User: The target is the transcription factor Pcc1 from Candidatus Parvarchaeota, or possibly one domain of it. Where does this nanobody sit on it?

Target: MSKPFKFEAILRIDKGREFAENALPSLLGGFTKSDRFKLSARTKGGIMQIDIKAADASMLHSVMNTLISTIKTLEMIDKYE

Starting nanobody: QVQLVESGGGSAQPGGSLRLSCAVSGSGFEIYSLGWFRQAPGKQRELVARIMVKSGSTNYADSVKGRFTISRDNGWNTVYLQSNSLKPEDSAVYYCNVIVLDLRDDRYSAYWGQGTQVTVSS

The predicted pose of the binder on its target:
């Protein structure tokens, strides 16, 4: 029987449609397979919303750190063009 | 609802080749991207190759450029990784990754294969 996810977070990124579409594979694909968290994303009007579910606070913290680090890297690349 | 079946892993000699396959099945989604990641013991999972379904654009890790080729079969939702000129540092568990758009709730989600071991003798 799988454990319910007791921690949830939402990360909203308002950087336009092009950023959202280009960033999505890196944001969702940068994680080790695990049954202790789940990620999904939606895009609407240039806003990307990432839904994070995690088994505990330590896992939520780890996932958020990874997402933020990836976003920082993508922002550096996006500055070029 | 999304199911991935990986195949093609195994052992190779340095300089050899392997062809990995990943078949994606299920209904109620569009495939957004297909790719391969790998993870060696004690190392972080890394992107090997990715293909974007709409544009056909590909992205490769620098360590495999010119040696690995990602491709897909439009009619079968299957992605392939042709892995040539294999080196001992290519030894890892290779994971098929797919990002889908669920047509019922418009959510993007990542799905992973079970992993297939590739071992290149040193």
């Amino acid at each position: 029987m799988s454990k319910p996810f007791k921690f949830e977070a939402i990360l909203r990124i308002d950087k336009g449609r092009e950023f959202a579409e280009n960033a999505l594979p890196s944001l969702l694909g940068g994680f080790t397979k695990s049954d202790r968290f789940k990620l999904s994303a939606r895009t609407k009007g240039g806003i990307m919303q990432i839904d994070i579910k995690a088994a505990d606070a330590s896992m939520l913290h780890s996932v958020m750190n990874t997402l933020i680090s990836t976003i920082k890297t993508l922002e550096m690349i996006d500055k070029y063009e | 609802q999304v199911q991935l079946v990986e195949s093609g892993g195994g052992s190779a000699q340095p300089g050899g080749s392997l062809r990995l396959s990943c078949a994606v099945s299920g209904s109620g989604f569009e495939i957004y991207s297909l790719g391969w990641f790998r993870q060696a013991p004690g190392k972080q999972r890394e992107l090997v190759a990715r293909i974007m379904v709409k544009s056909g654009s590909t992205n490769y890790a620098d360590s495999v450029k010119g040696r690995f080729t990602i491709s897909r079969d439009n009619g079968w939702n299957t992605v392939y990784l042709q892995s040539n000129s294999l080196k001992p540092e290519d030894s890892a568990v290779y994971y098929c990754n797919v990002i889908v758009l669920d047509l019922r709730d418009d959510r993007y989600s990542a799905y992973w294969g079970q992993g297939t071991q590739v071992t290149v003798s040193s």

Advisor: It covers a helix carrying target L24, P25 and L28, and a neighboring strand around target A41. All structures and outcomes here are computed, not measured in a laboratory. Numbering is sequential along each chain, and residues belong to the nanobody unless marked as the target's.

User: Take R50E with S109D. R50 in CDR2 rests on target P25, and S109 in CDR3 grazes target L28, L39 and S40.

Advisor: This design comes out behind the start in the prediction. No reliable pose emerges, so contacts cannot explain why.

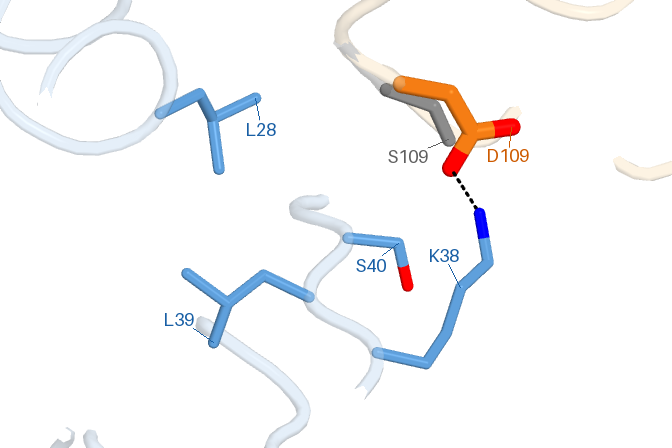
S109D near target L28, L39 and S40, with the old side chain gray, the new one orange and target residues blue. Only one of the repeated predictions is pictured each time, with dashes for its possible hydrogen bonds; only those that persist from model to model count as bonds in the text.

User: What about Y32H with R50L? Y32 in CDR1 hydrogen-bonds to the target's E21 backbone and touches its L24 and P25.

Advisor: A predicted gain makes this the current lead. H32 keeps the hydrogen bond and lies against target E21 and L24. L50 still meets target P25, while framework R45 leaves target T32. An uncharged neighbor may suit the proline better, but either swap could be responsible.

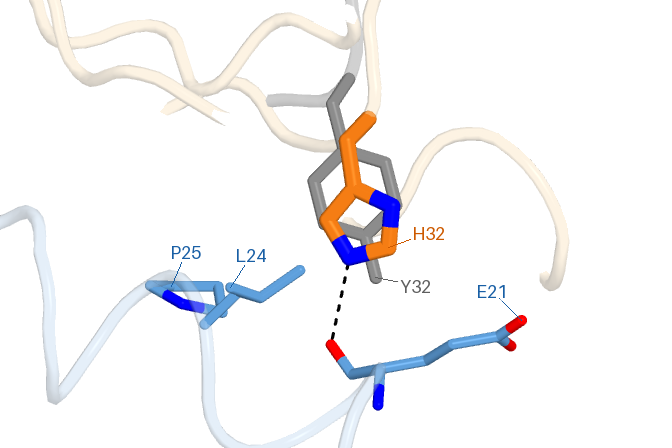
Y32H beside target E21, L24 and P25.

User: And Y108S with S109I? Y108 in CDR3 touches target L24, A41 and T43, and pairs backbone to backbone with that alanine.

Advisor: The predicted loss is large, and the pose is uncertain. Removing the aromatic ring plausibly empties the space between helix and strand, though S109I may contribute.

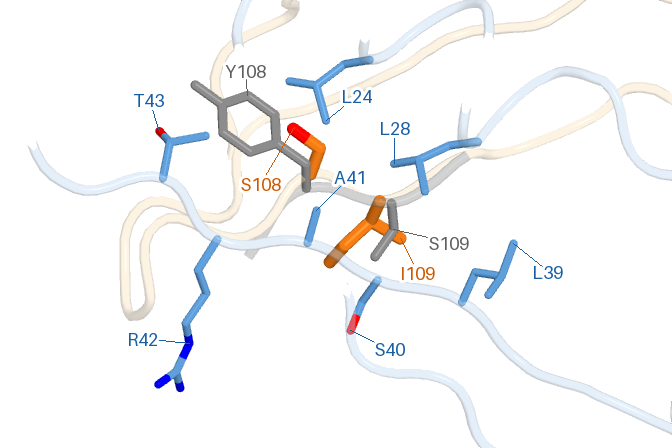
Y108S and S109I laid onto the earlier design's pose, near target L24, L28, S40, A41 and T43.

User: Suppose the lightly touching serine changes alone, as S109Y?

Advisor: That is superior by the score and joins the current lead. Y109 settles against target S40, probably adding surface that serine is too short to supply.

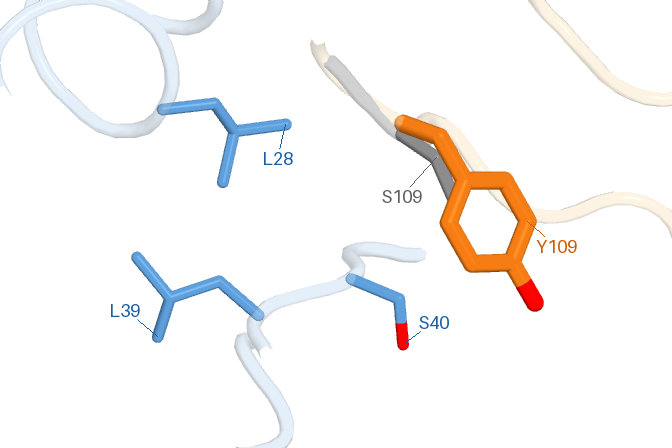
S109Y with target L28, L39 and S40.

User: How do S33T and D106V fare? S33 in CDR1 brushes target P25, and D106 in CDR3 skims target A41 and R42.

Advisor: The predicted effect is negative. T33 presses on target P25, but H32 loses its hold on target E21, and V106 only grazes target R42. Extra bulk at 33 may displace its neighbor.

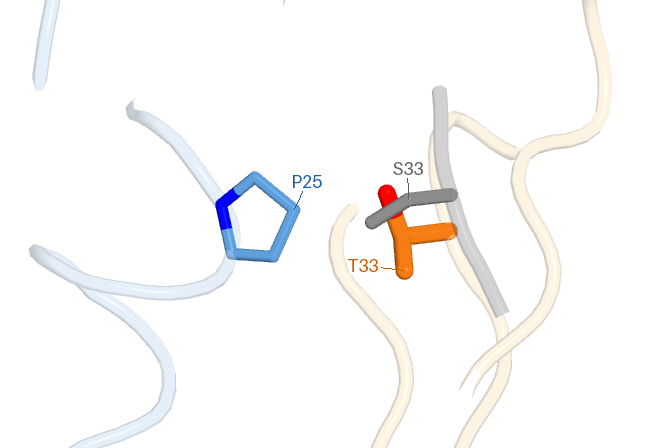
S33T next to target P25.

User: What of H32Y with M52N? H32 contacts target E21 and L24, while M52 in CDR2 leans on target P25.

Advisor: The pair comes out behind in the prediction. Y32 recovers its original contacts, but N52 finds no lasting partner. Lost nonpolar cover on the proline is one likely cause.

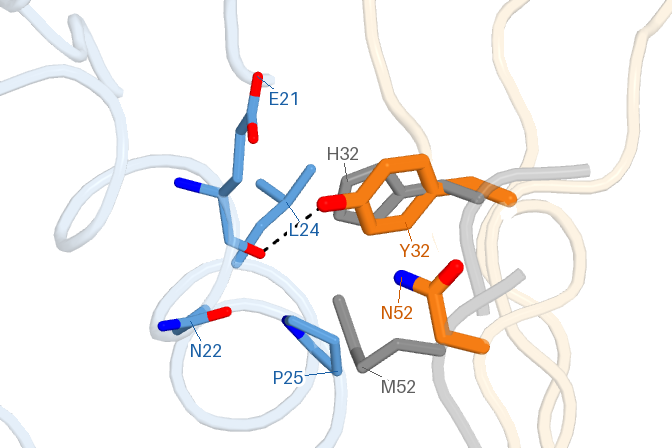
H32Y and M52N around target E21, N22, L24 and P25.

User: Consider S33A, I99T and R107I. In CDR3, I99 covers target P25 and L28. R107 hydrogen-bonds to target S40 and forms a salt bridge with target D51, despite lying beside the like-charged target R42.

Advisor: It is inferior by the score. A33 touches target P25, T99 scarcely reaches the helix, and H32 leaves target L24. I107 stays on the strand without either polar link. Those losses may outweigh any relief from charge repulsion.

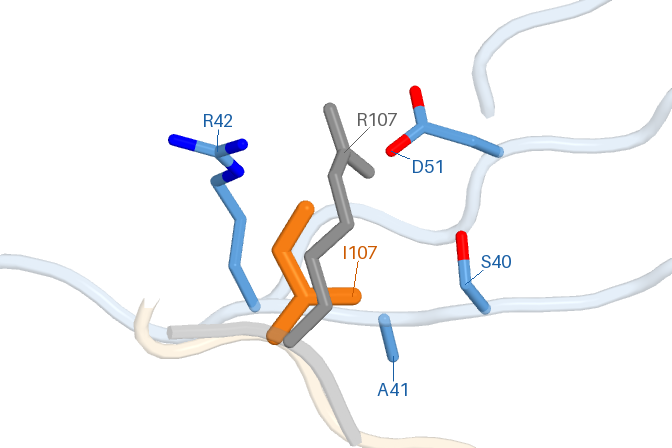
R107I among target S40, A41, R42 and D51.

User: And L50N with M52I, where both old residues touch target P25?

Advisor: This comes out ahead in the prediction and becomes the current lead. Both new residues keep the proline contact, and framework W112 picks up target F31. Branched isoleucine may fit the ring more snugly than flexible methionine, although the swaps are not separated.

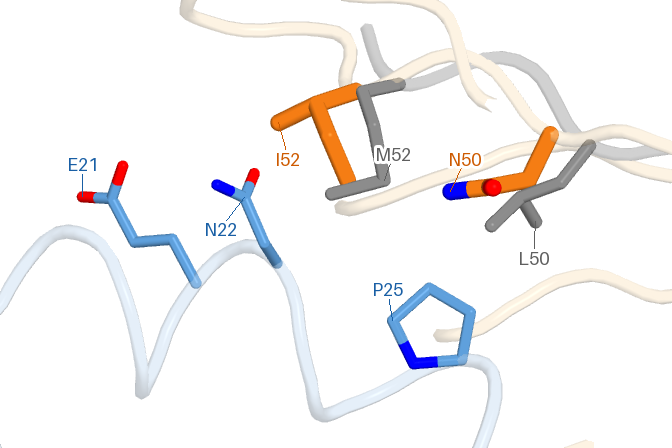
M52I and L50N near target E21, N22 and P25.

User: What does Y108R do, replacing the ring against target L24, A41 and T43?

Advisor: It brings a large predicted loss. R108 retains the backbone pairing and even hydrogen-bonds to target T43, while W112 loses target F31. This partly nonpolar spot seems to prefer a ring to a flexible, charged chain.

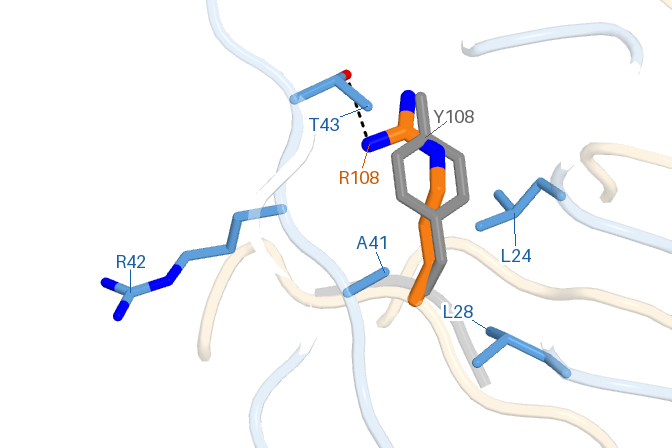
Y108R with target L24, A41 and T43.

User: How about I99L with Y108F? I99 now touches target L24, P25 and L28.

Advisor: The design falls behind in the prediction. L99 reaches the same residues, but F108 misses target T43. H32 trades target L24 for target P25, which S33 also gains and N50 loses. Leucine's different shape might shift the fit, though the cause is unresolved.

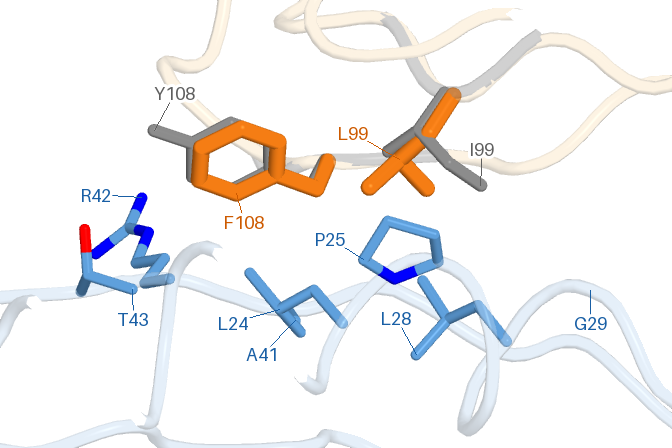
Y108F and I99L near target L24, P25, L28, A41 and T43.

User: Take N50L with R107Y. N50 sits on target P25, and R107 links to target S40 and D51.

Advisor: The predicted effect is strongly negative. L50 keeps the proline contact, and Y107 hydrogen-bonds to target D51 but cannot form a salt bridge. F37, I99 and W112 lose links to target G30, L24 and G29, respectively. Since an earlier lead carries L50, losing arginine is the likelier cause.

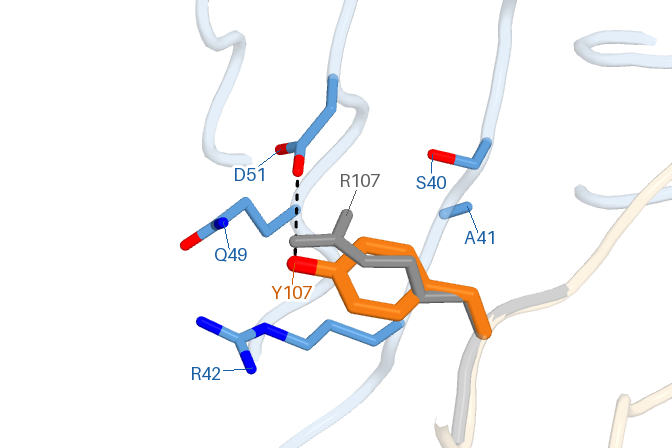
R107Y beside target S40, A41, R42 and D51.

User: What about N59F, D106G and Y108F? N59 in CDR2 has no stable contact, D106 skims the strand, and Y108 spans helix and strand.

Advisor: Together they give a predicted gain, and all enter the current lead. F108 keeps tyrosine's contacts, so the hydroxyl looks dispensable, and W112 adds target K33. F59 and G106 make nothing new, so the contacts offer little explanation. Glycine may let the loop turn more easily.

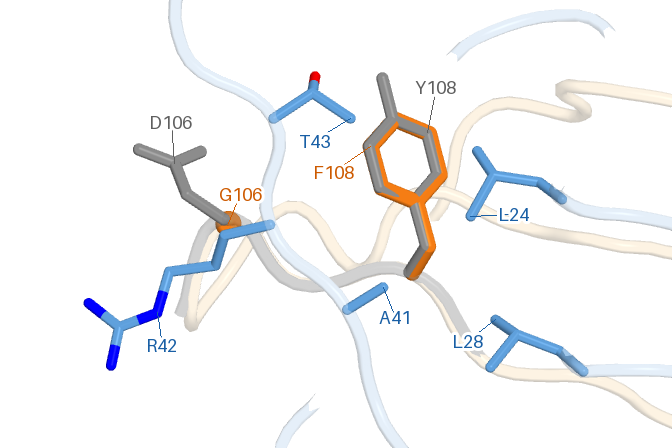
Y108F and D106G with target L24, A41, R42 and T43.

User: And S57R with F59L? S57 in CDR2 just reaches target E81, while F59 has no regular partner.

Advisor: The prediction is about level, so the current lead stays. Both new residues touch target Y80, and R57 also hydrogen-bonds to its backbone and meets target E81. Contacts at this possibly mobile chain end may be worth little.

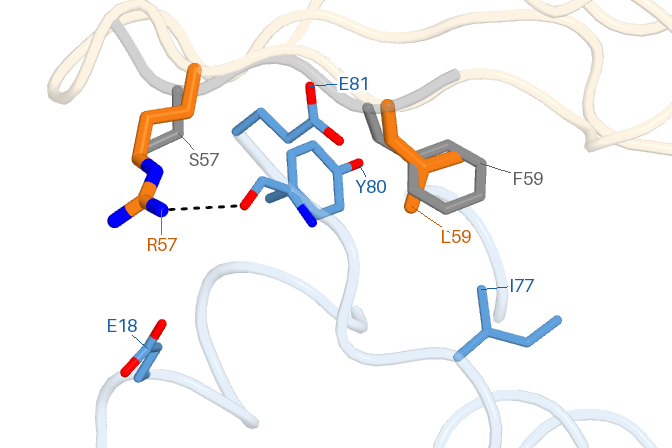
S57R and F59L near target I77, Y80 and E81.

User: Consider I52N, G106W and A110Q. I52 rests on target P25, G106 brushes the strand, and A110 in CDR3 meets target L28.

Advisor: That design is far inferior by the score. Q110 hydrogen-bonds to the backbone of target L28, G29 and F31, yet F37, I99 and W112 lose contacts nearby. N52 leaves the proline, and W106 hardly touches target R42. Crowding at 110 and lost packing at 52 could both matter.

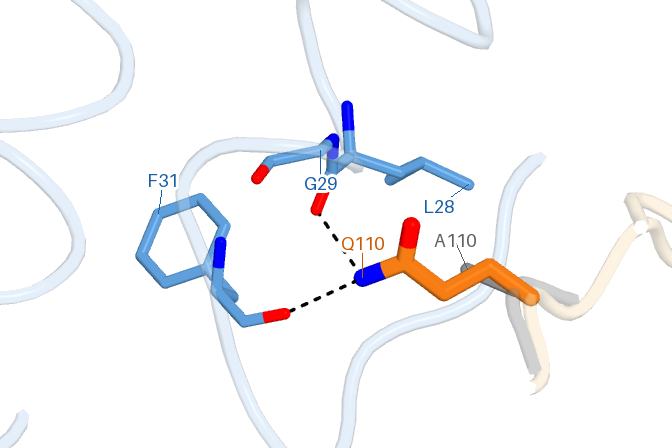
A110Q against target L28, G29 and F31.

User: How do S33D, I52T and F59Y compare? Of the old residues, only I52 makes firm contact, with target P25.

Advisor: They amount to a predicted loss. D33 moves against the proline, T52 and Y59 hold nothing steadily, and H32 loses target E21 and L24. Displacement of H32 and an uncovered proline are plausible reasons.

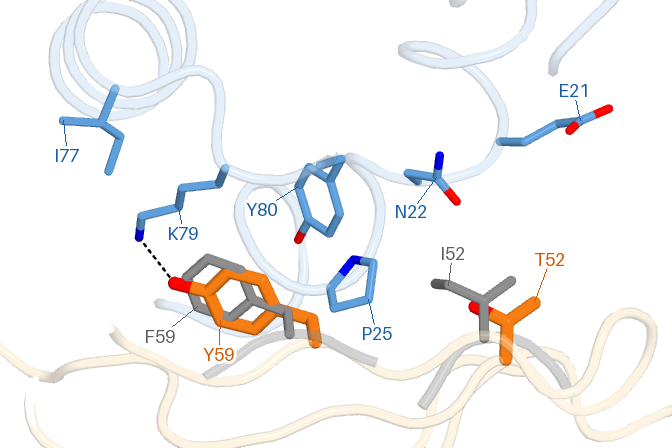
I52T and F59Y with target E21, P25, K79 and Y80.

User: What about S33R, T58K and N97E? S33 grazes target P25, T58 in CDR2 target E81, and N97 in CDR3 target G29.

Advisor: This comes out far behind in the prediction. R33 touches target P25 and takes over the hydrogen bond to target E21, while H32 loses its contacts. L47 gains the proline, but K58 and E97 offer little. Displacing H32 or placing charges by the nonpolar helix face may be costly.

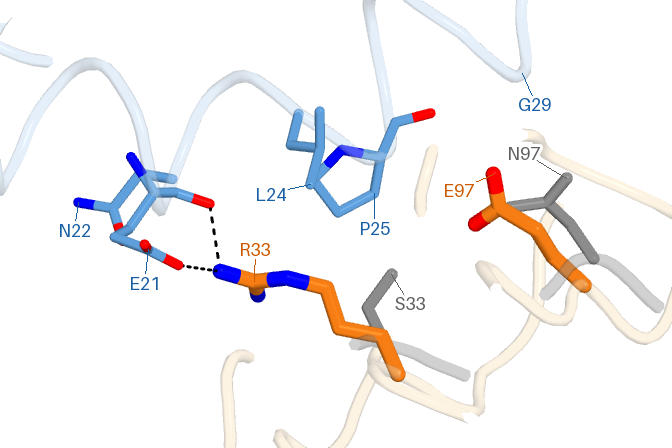
S33R and N97E around target E21, L24, P25 and G29.

User: Which design is best overall?

Advisor: The one carrying Y32H, R50N, M52I, N59F, D106G, Y108F and S109Y. It is far superior to the start by the score, and its interface is confidently modelled. That interface includes framework salt bridges from D62 to target K79 and from K65 to target E81.

Final nanobody: QVQLVESGGGSAQPGGSLRLSCAVSGSGFEIHSLGWFRQAPGKQRELVANIIVKSGSTFYADSVKGRFTISRDNGWNTVYLQSNSLKPEDSAVYYCNVIVLDLRDGRFYAYWGQGTQVTVSS

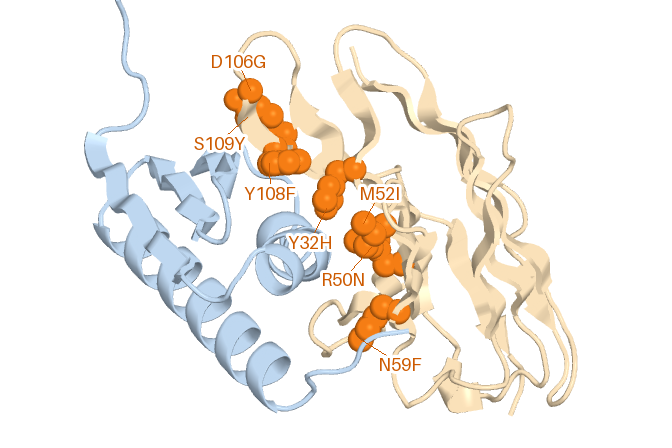
The final complex, with the target pale blue, the nanobody pale orange and side chains that differ from the start as orange spheres.

User: So what does this target want from a binder?

Advisor: Along the strand, the predictions favor arginine at 107 for target S40 and D51, an aromatic ring at 108 with its backbone paired to target A41, and tyrosine at 109. On the helix, they favor H32 at target E21, isoleucines at 52 and 99 around target P25, and an uncharged residue at 50. A small A110 appears to leave room for F37 and W112 near target G29.

They disfavor replacing S33, short polar residues at 52, losing the charge at 107, and serine or arginine at 108. Most of these preferences are inferred from combined swaps, since only S109Y and Y108R stand alone. Avoid chasing new hydrogen bonds at the expense of existing packing, a trade that repeatedly accompanies predicted losses.